# Designing a minibinder against aspartate 1-decarboxylase

The target is aspartate 1-decarboxylase: MTVLKSKLHNARVTHALKDYEGSVALSPELIKLGKFSMHEQVHLWNITQGTRLITYVMEYEGNEEGIICVNGAAAHKANPGDRIILATFAEINSQESKDWKPLIVIMNKNNTQKG

The starting binder: GESEFYEYYEKLSIEELEAERAEMLEQDVEGAERGLKVVEDPEEYRAQFASGMAQTKREFEEMIEAKRAAQ

All structures and binding effects here are computed, so experiments might tell a different story.

## The binder's N-terminal loop and second helix

The first candidate pairs E4V with G31S. Following these mutations, predicted binding is greatly reduced. In the starting binder, E4 lies in the N-terminal loop against target I104, while G31 in helix 2 just grazes target P80 and G81. Serine may crowd that close approach, but the variant cannot be placed reliably on the target, and either mutation could be responsible. The starting design remains the parent, the best design so far.

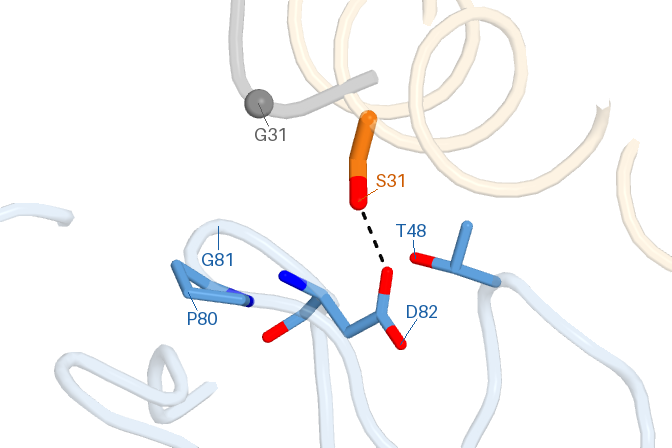
Binder mutation G31S, with the old residue in gray, the new one in orange, and target T48, P80, G81 and D82 in blue. In every panel, a dashed line is a polar contact in that particular model; only those that persist from model to model count as bonds in the text.

Benchmarked against the parent, the F5D candidate ranks about equally for predicted binding. The loop's phenylalanine rests on target H9 and I106, whereas aspartate forms a salt bridge with target K7. Binder E30 also gains a salt bridge with target K109. Charge pairing may roughly repay the lost packing, and the mutation is not kept.

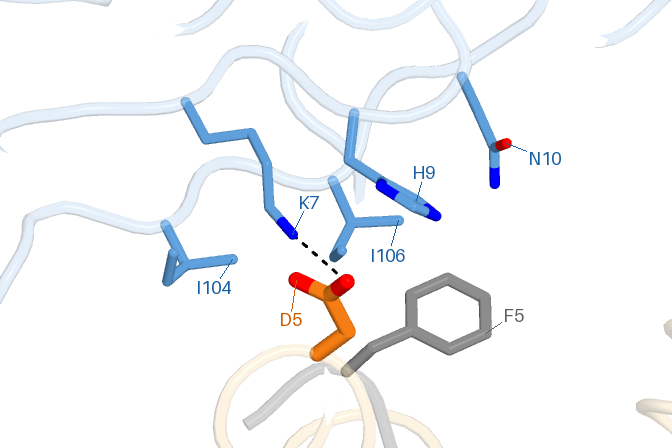
Binder F5D with target K7, H9, N10, I104 and I106.

Relative to the parent, S3Y with F5Q is predicted to favor complex formation. Binder S3 has no lasting contact, but Y3 lies against target H9 and N10 and hydrogen-bonds to them and to R83. Binder Q5 gives up the phenylalanine's packing. Nearby, binder E2 gains a salt bridge to target K7 and contact with H9, and binder Y6 hydrogen-bonds to target H9. Tyrosine's ring and hydroxyl plausibly anchor the loop, although this candidate cannot separate the mutations. It becomes the parent.

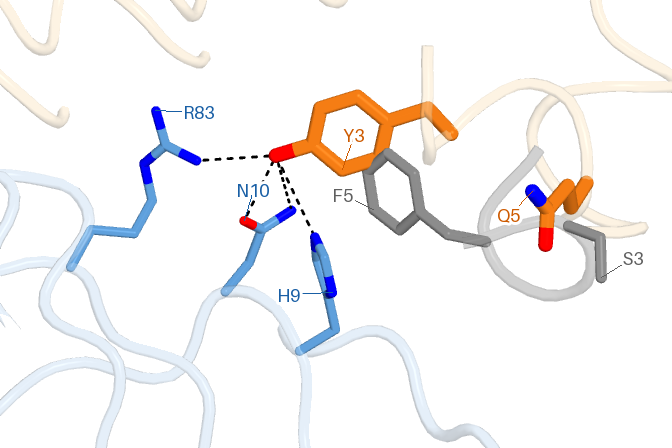
Binder S3Y and F5Q near target H9, N10 and R83, with the old binder laid onto the new pose.

Next come D28K and R34S, and predicted affinity worsens sharply. In the parent's helix 2, D28 forms salt bridges with target R12 and R83, while R34 leans on target P80 and hydrogen-bonds to the target backbone at T14. No dependable bound structure emerges for the variant. A lysine facing arginines would likely be repelled, though losing R34 may also matter.

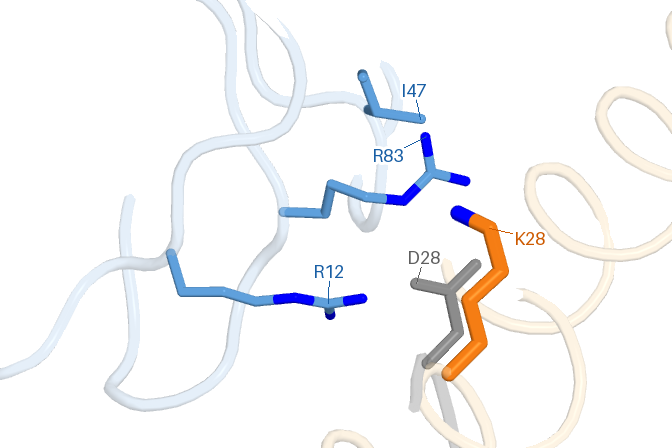
Binder D28K laid onto the parent's pose, beside target R12, I47 and R83.

Modelled binding under Y3E is impaired. Glutamate keeps none of the tyrosine's contacts with target H9, N10 and R83. Binder E2 also lets go of target K7 and H9, and binder Y6 loses its hydrogen bond to H9. Because this mutation comes alone, it suggests that Y3 both grips the target and positions the surrounding loop. The parent keeps its tyrosine.

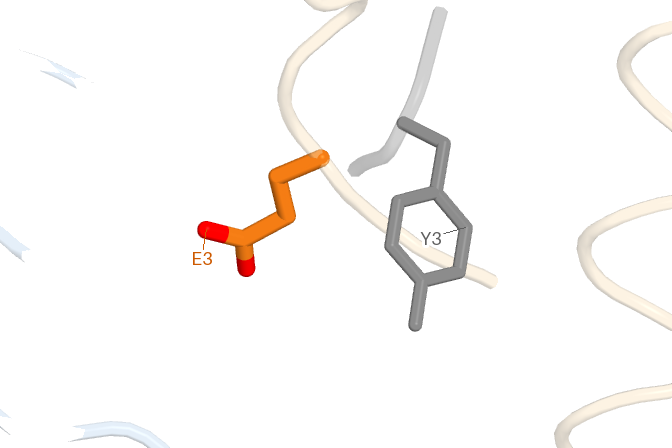
Binder Y3E, with the old binder laid onto the new pose and no target residue near enough to draw.

## Around target I47 and P80

Following R34S and G52T together, predicted binding is much weaker. Binder S34 loses the arginine's hydrogen bond to target T14 and only brushes P80. In helix 3, T52 presses on target I47, where glycine hardly reached I47 or T48. The backbone hydrogen bond from binder G35 to target P80 disappears, as do the contacts of binder E30 with target K109 and binder E2 with target H9. The binder may have shifted, through either mutation.

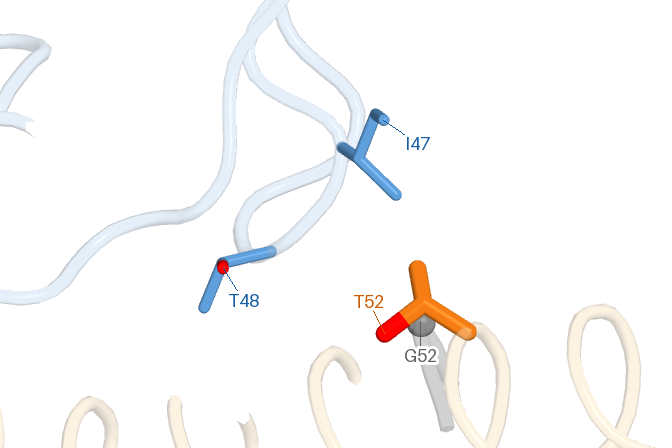
Binder G52T beside target I47 and T48.

Compared with the parent, the candidate carrying G31D and G35T ranks far lower for computed binding. These helix 2 glycines sit by the target's P80 region: G31 skims P80 and G81, and G35 makes the backbone hydrogen bond to P80. The variant's placement is uncertain. Glycine lets backbones approach closely, so added side chains may hold the helix too far away.

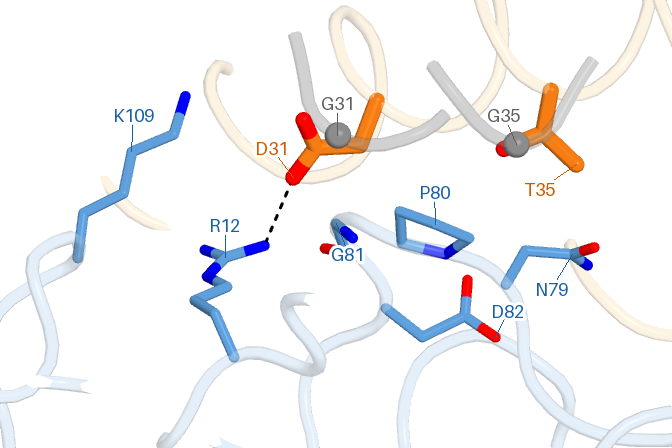
Binder G31D and G35T with target R12, N79, P80, G81, D82 and K109.

## The target's arginines and lysines

With D28W, expected affinity falls steeply. The binder loses the carboxylate that pairs with target R12 and R83, and no trustworthy complex is predicted. Here position 28 changes alone, which supports a need for its aspartate, although the lost charge and the tryptophan's bulk could each contribute.

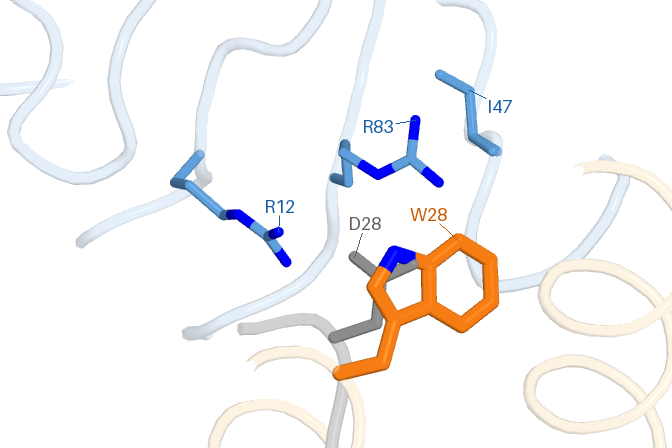
Binder D28W laid onto the parent's pose, near target R12, I47 and R83.

Predicted binding under E20M plus E30D is severely impaired. In the parent, these helix 2 glutamates form salt bridges, E20 with target K114 and E30 with target K109. Methionine removes a charge, while aspartate keeps its charge on a shorter arm. Either could weaken the pairing, but the variant's pose is too uncertain to show what happens.

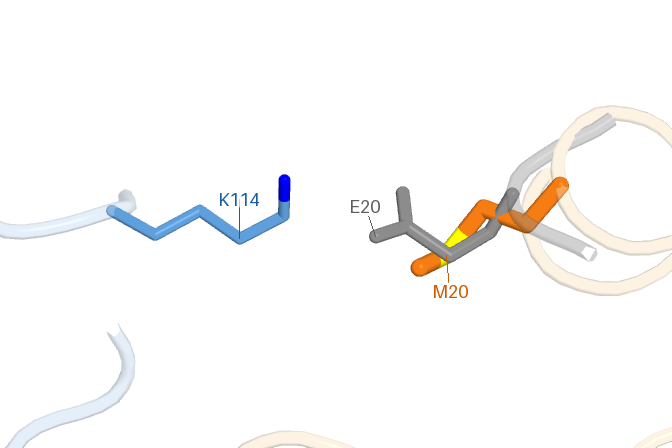
Binder E20M laid onto the parent's pose, beside target K114.

## The strands carrying target H9, N10 and I106

Following Y3S and Q27M, modelled binding drops a long way. Binder M27 retains the glutamine's packing against target K109 and also reaches R12. Binder S3, however, loses the tyrosine's hold on target H9, N10 and R83, and the links from binder E2 and Y6 to the target's K7 and H9 patch go too. This echoes Y3E, though Q27M may share responsibility.

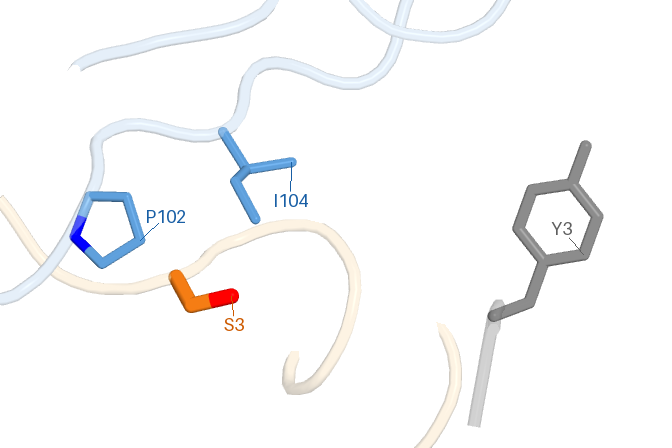
Binder Y3S with target P102 and I104, the old binder laid onto the new pose.

Set against the parent, Y9D ranks far lower for predicted binding. Binder Y9, in helix 1, rests against target I106, while aspartate finds no stable partner. Binder E2 also loses target K7 and H9, and binder Y3 stops packing against H9. A small charged group suits an isoleucine surface poorly, and the tyrosine probably helps support the adjacent loop.

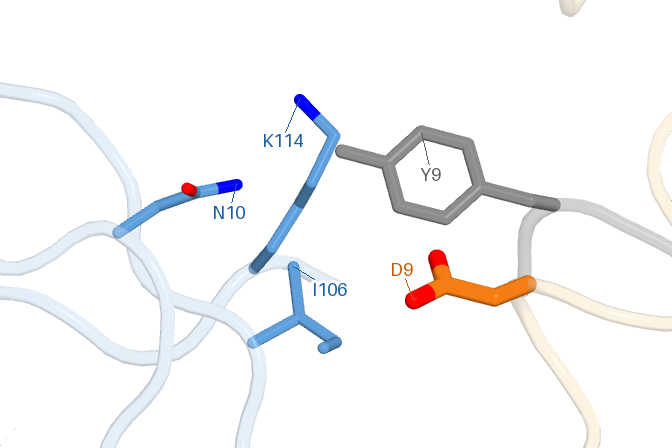
Binder Y9D with target N10, I106 and K114.

## Helix 2 along target K109, G81 and N79

Relative to the parent, G31F is predicted to strongly disfavor complex formation. Where glycine scarcely meets target P80 and G81, phenylalanine contacts R12, G81 and K109. Yet binder G35 loses its backbone hydrogen bond to target P80, and binder E2 comes off target H9. The ring seems to act as a wedge, making its own contacts at the expense of the close backbone fit.

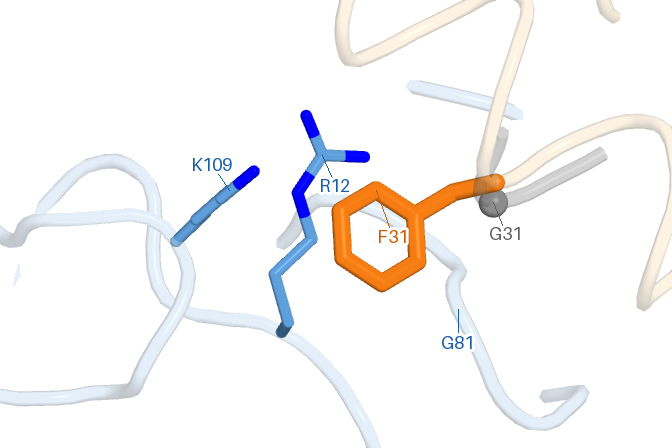
Binder G31F among target R12, G81 and K109.

Next come Q27D and V39A, and predicted affinity improves greatly. Binder D27 still lies against target K109 and adds a salt bridge that neutral glutamine cannot form. In the loop after helix 2, A39 largely withdraws from target N79, where valine had packed, and binder E40 gains a hydrogen bond to target H76. Better charge pairing and a resettled loop are both plausible causes. Both mutations pass into the new parent.

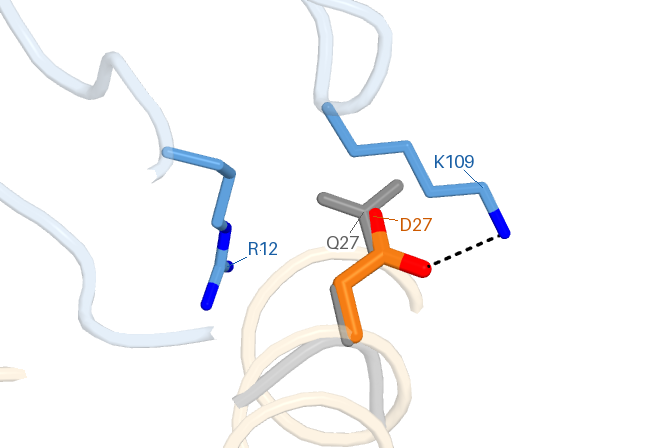
Binder Q27D beside target R12 and K109.

Computed binding under V38S is essentially preserved. At this position near the end of helix 2, serine sits against target N79 just as valine does. That polar neighbor apparently has no strong need for a hydrophobic partner. The parent retains V38.

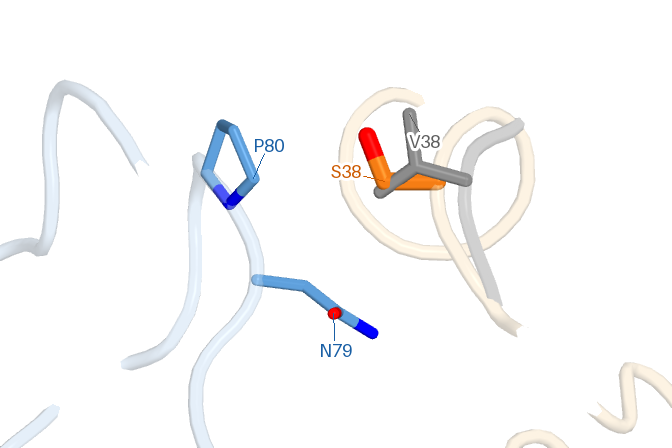
Binder V38S with target N79 and P80.

## Around target R83 and G81

Following Y3E with G31A, predicted binding is greatly reduced. Binder E3 loses the tyrosine's packing on target H9 and its hydrogen bonds to N10 and R83. Binder E2 and Y6 release target K7, and Y6 also leaves H9. Binder A31 meets target G81 more fully than glycine does, while binder E4 and Y8 pick up target K101 and I106, respectively. These gains evidently fall short. Losing Y3 again seems to displace the loop, and alanine's own effect is unresolved.

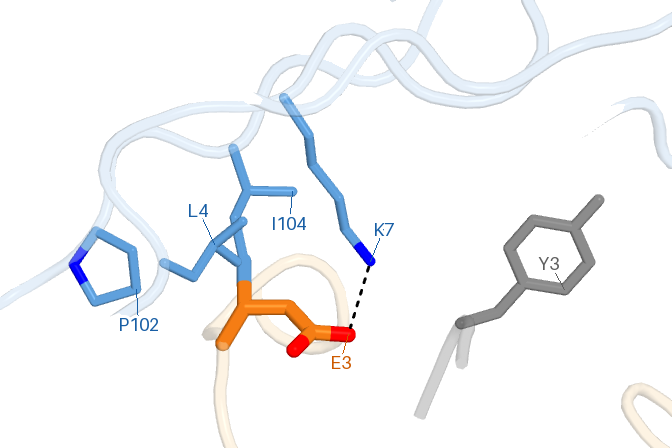
Binder Y3E near target L4, K7, P102 and I104, with the old binder laid onto the new pose.

Benchmarked against the parent, M24D ranks far lower for modelled binding. The helix 2 methionine lies along target R83, but aspartate pairs with target K114 instead. Binder Y3 loses its packing on target H9 and its hydrogen bond to N10, and binder E2 loses target K7. Even on this positively charged surface, an extra acid can be a poor trade, perhaps because methionine's long nonpolar chain supports the region where Y3 docks.

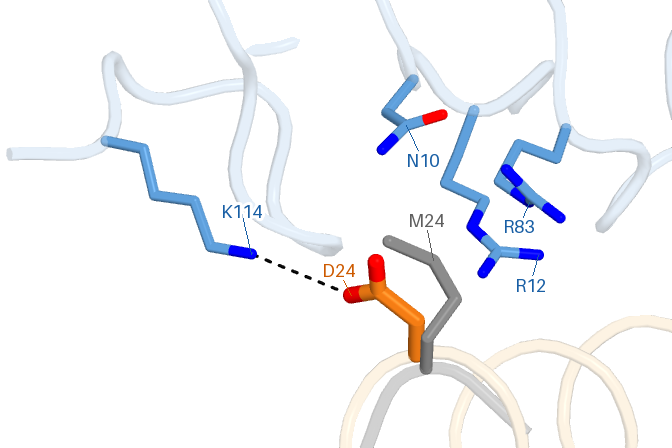
Binder M24D with target N10, R12, R83 and K114.

## Helix 3 and the target loop at T48

Relative to the parent, G52A is predicted to favor complex formation. Glycine makes only glancing contact with target I47, whereas alanine settles against T48, although binder F49 loses its own contact there. A methyl group may fill a small gap, and alanine generally stabilizes helices better than glycine does. The earlier threonine at this position came with R34S, so it sets no firm size limit. G52A is kept.

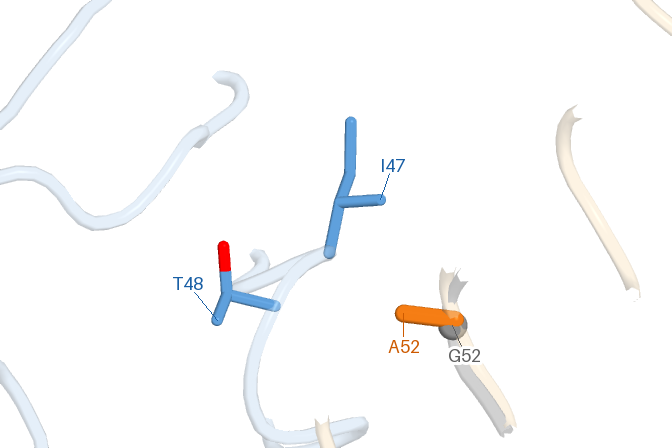
Binder G52A beside target I47 and T48.

## What this target wants from a binder

The best design carries S3Y, F5Q, Q27D, V39A and G52A. Its interface is modelled with confidence, and it is predicted to bind far better than the starting design.

Its sequence: GEYEQYEYYEKLSIEELEAERAEMLEDDVEGAERGLKVAEDPEEYRAQFASAMAQTKREFEEMIEAKRAAQ

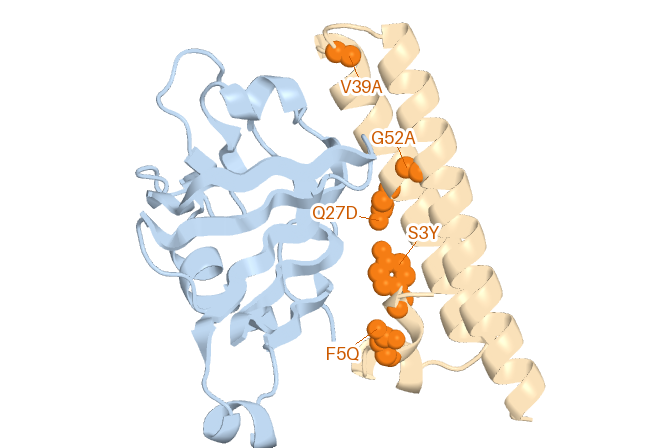
The whole final complex, with the target in pale blue, the binder in pale orange, and side chains changed from the start as orange spheres.

The predictions favor well-placed acids along binder helix 2. D28 faces target R12 and R83, D27 and E30 face target K109, and E20 and E23 face target K114. Among them, binder position 24 does better with methionine against R83 than with another aspartate.

Near the binder's N-terminus, they favor tyrosines, which can both pack and hydrogen-bond. Y3 engages target H9, N10 and R83, and Y9 engages target N10 and I106. Y6 joins them at target K7, H9, I104 and I106, though it is never mutated.

Where the chains come close, small binder residues are preferred: glycine at 31 and 35, preserving the backbone hydrogen bond to target P80, and alanine at 52 against target T48. Binder position 38 accepts valine or serine. Other modelled contacts remain untested, including binder E40 with target K18 and H76, binder Y45 and Q48 around target Q49, and binder T56 with target R83.

The predictions argue against replacing binder D28, swapping Y3 or Y9 for acids, or putting a bulky ring at position 31. A new contact is seldom favored when it costs the binder its anchored loop or its close backbone approach.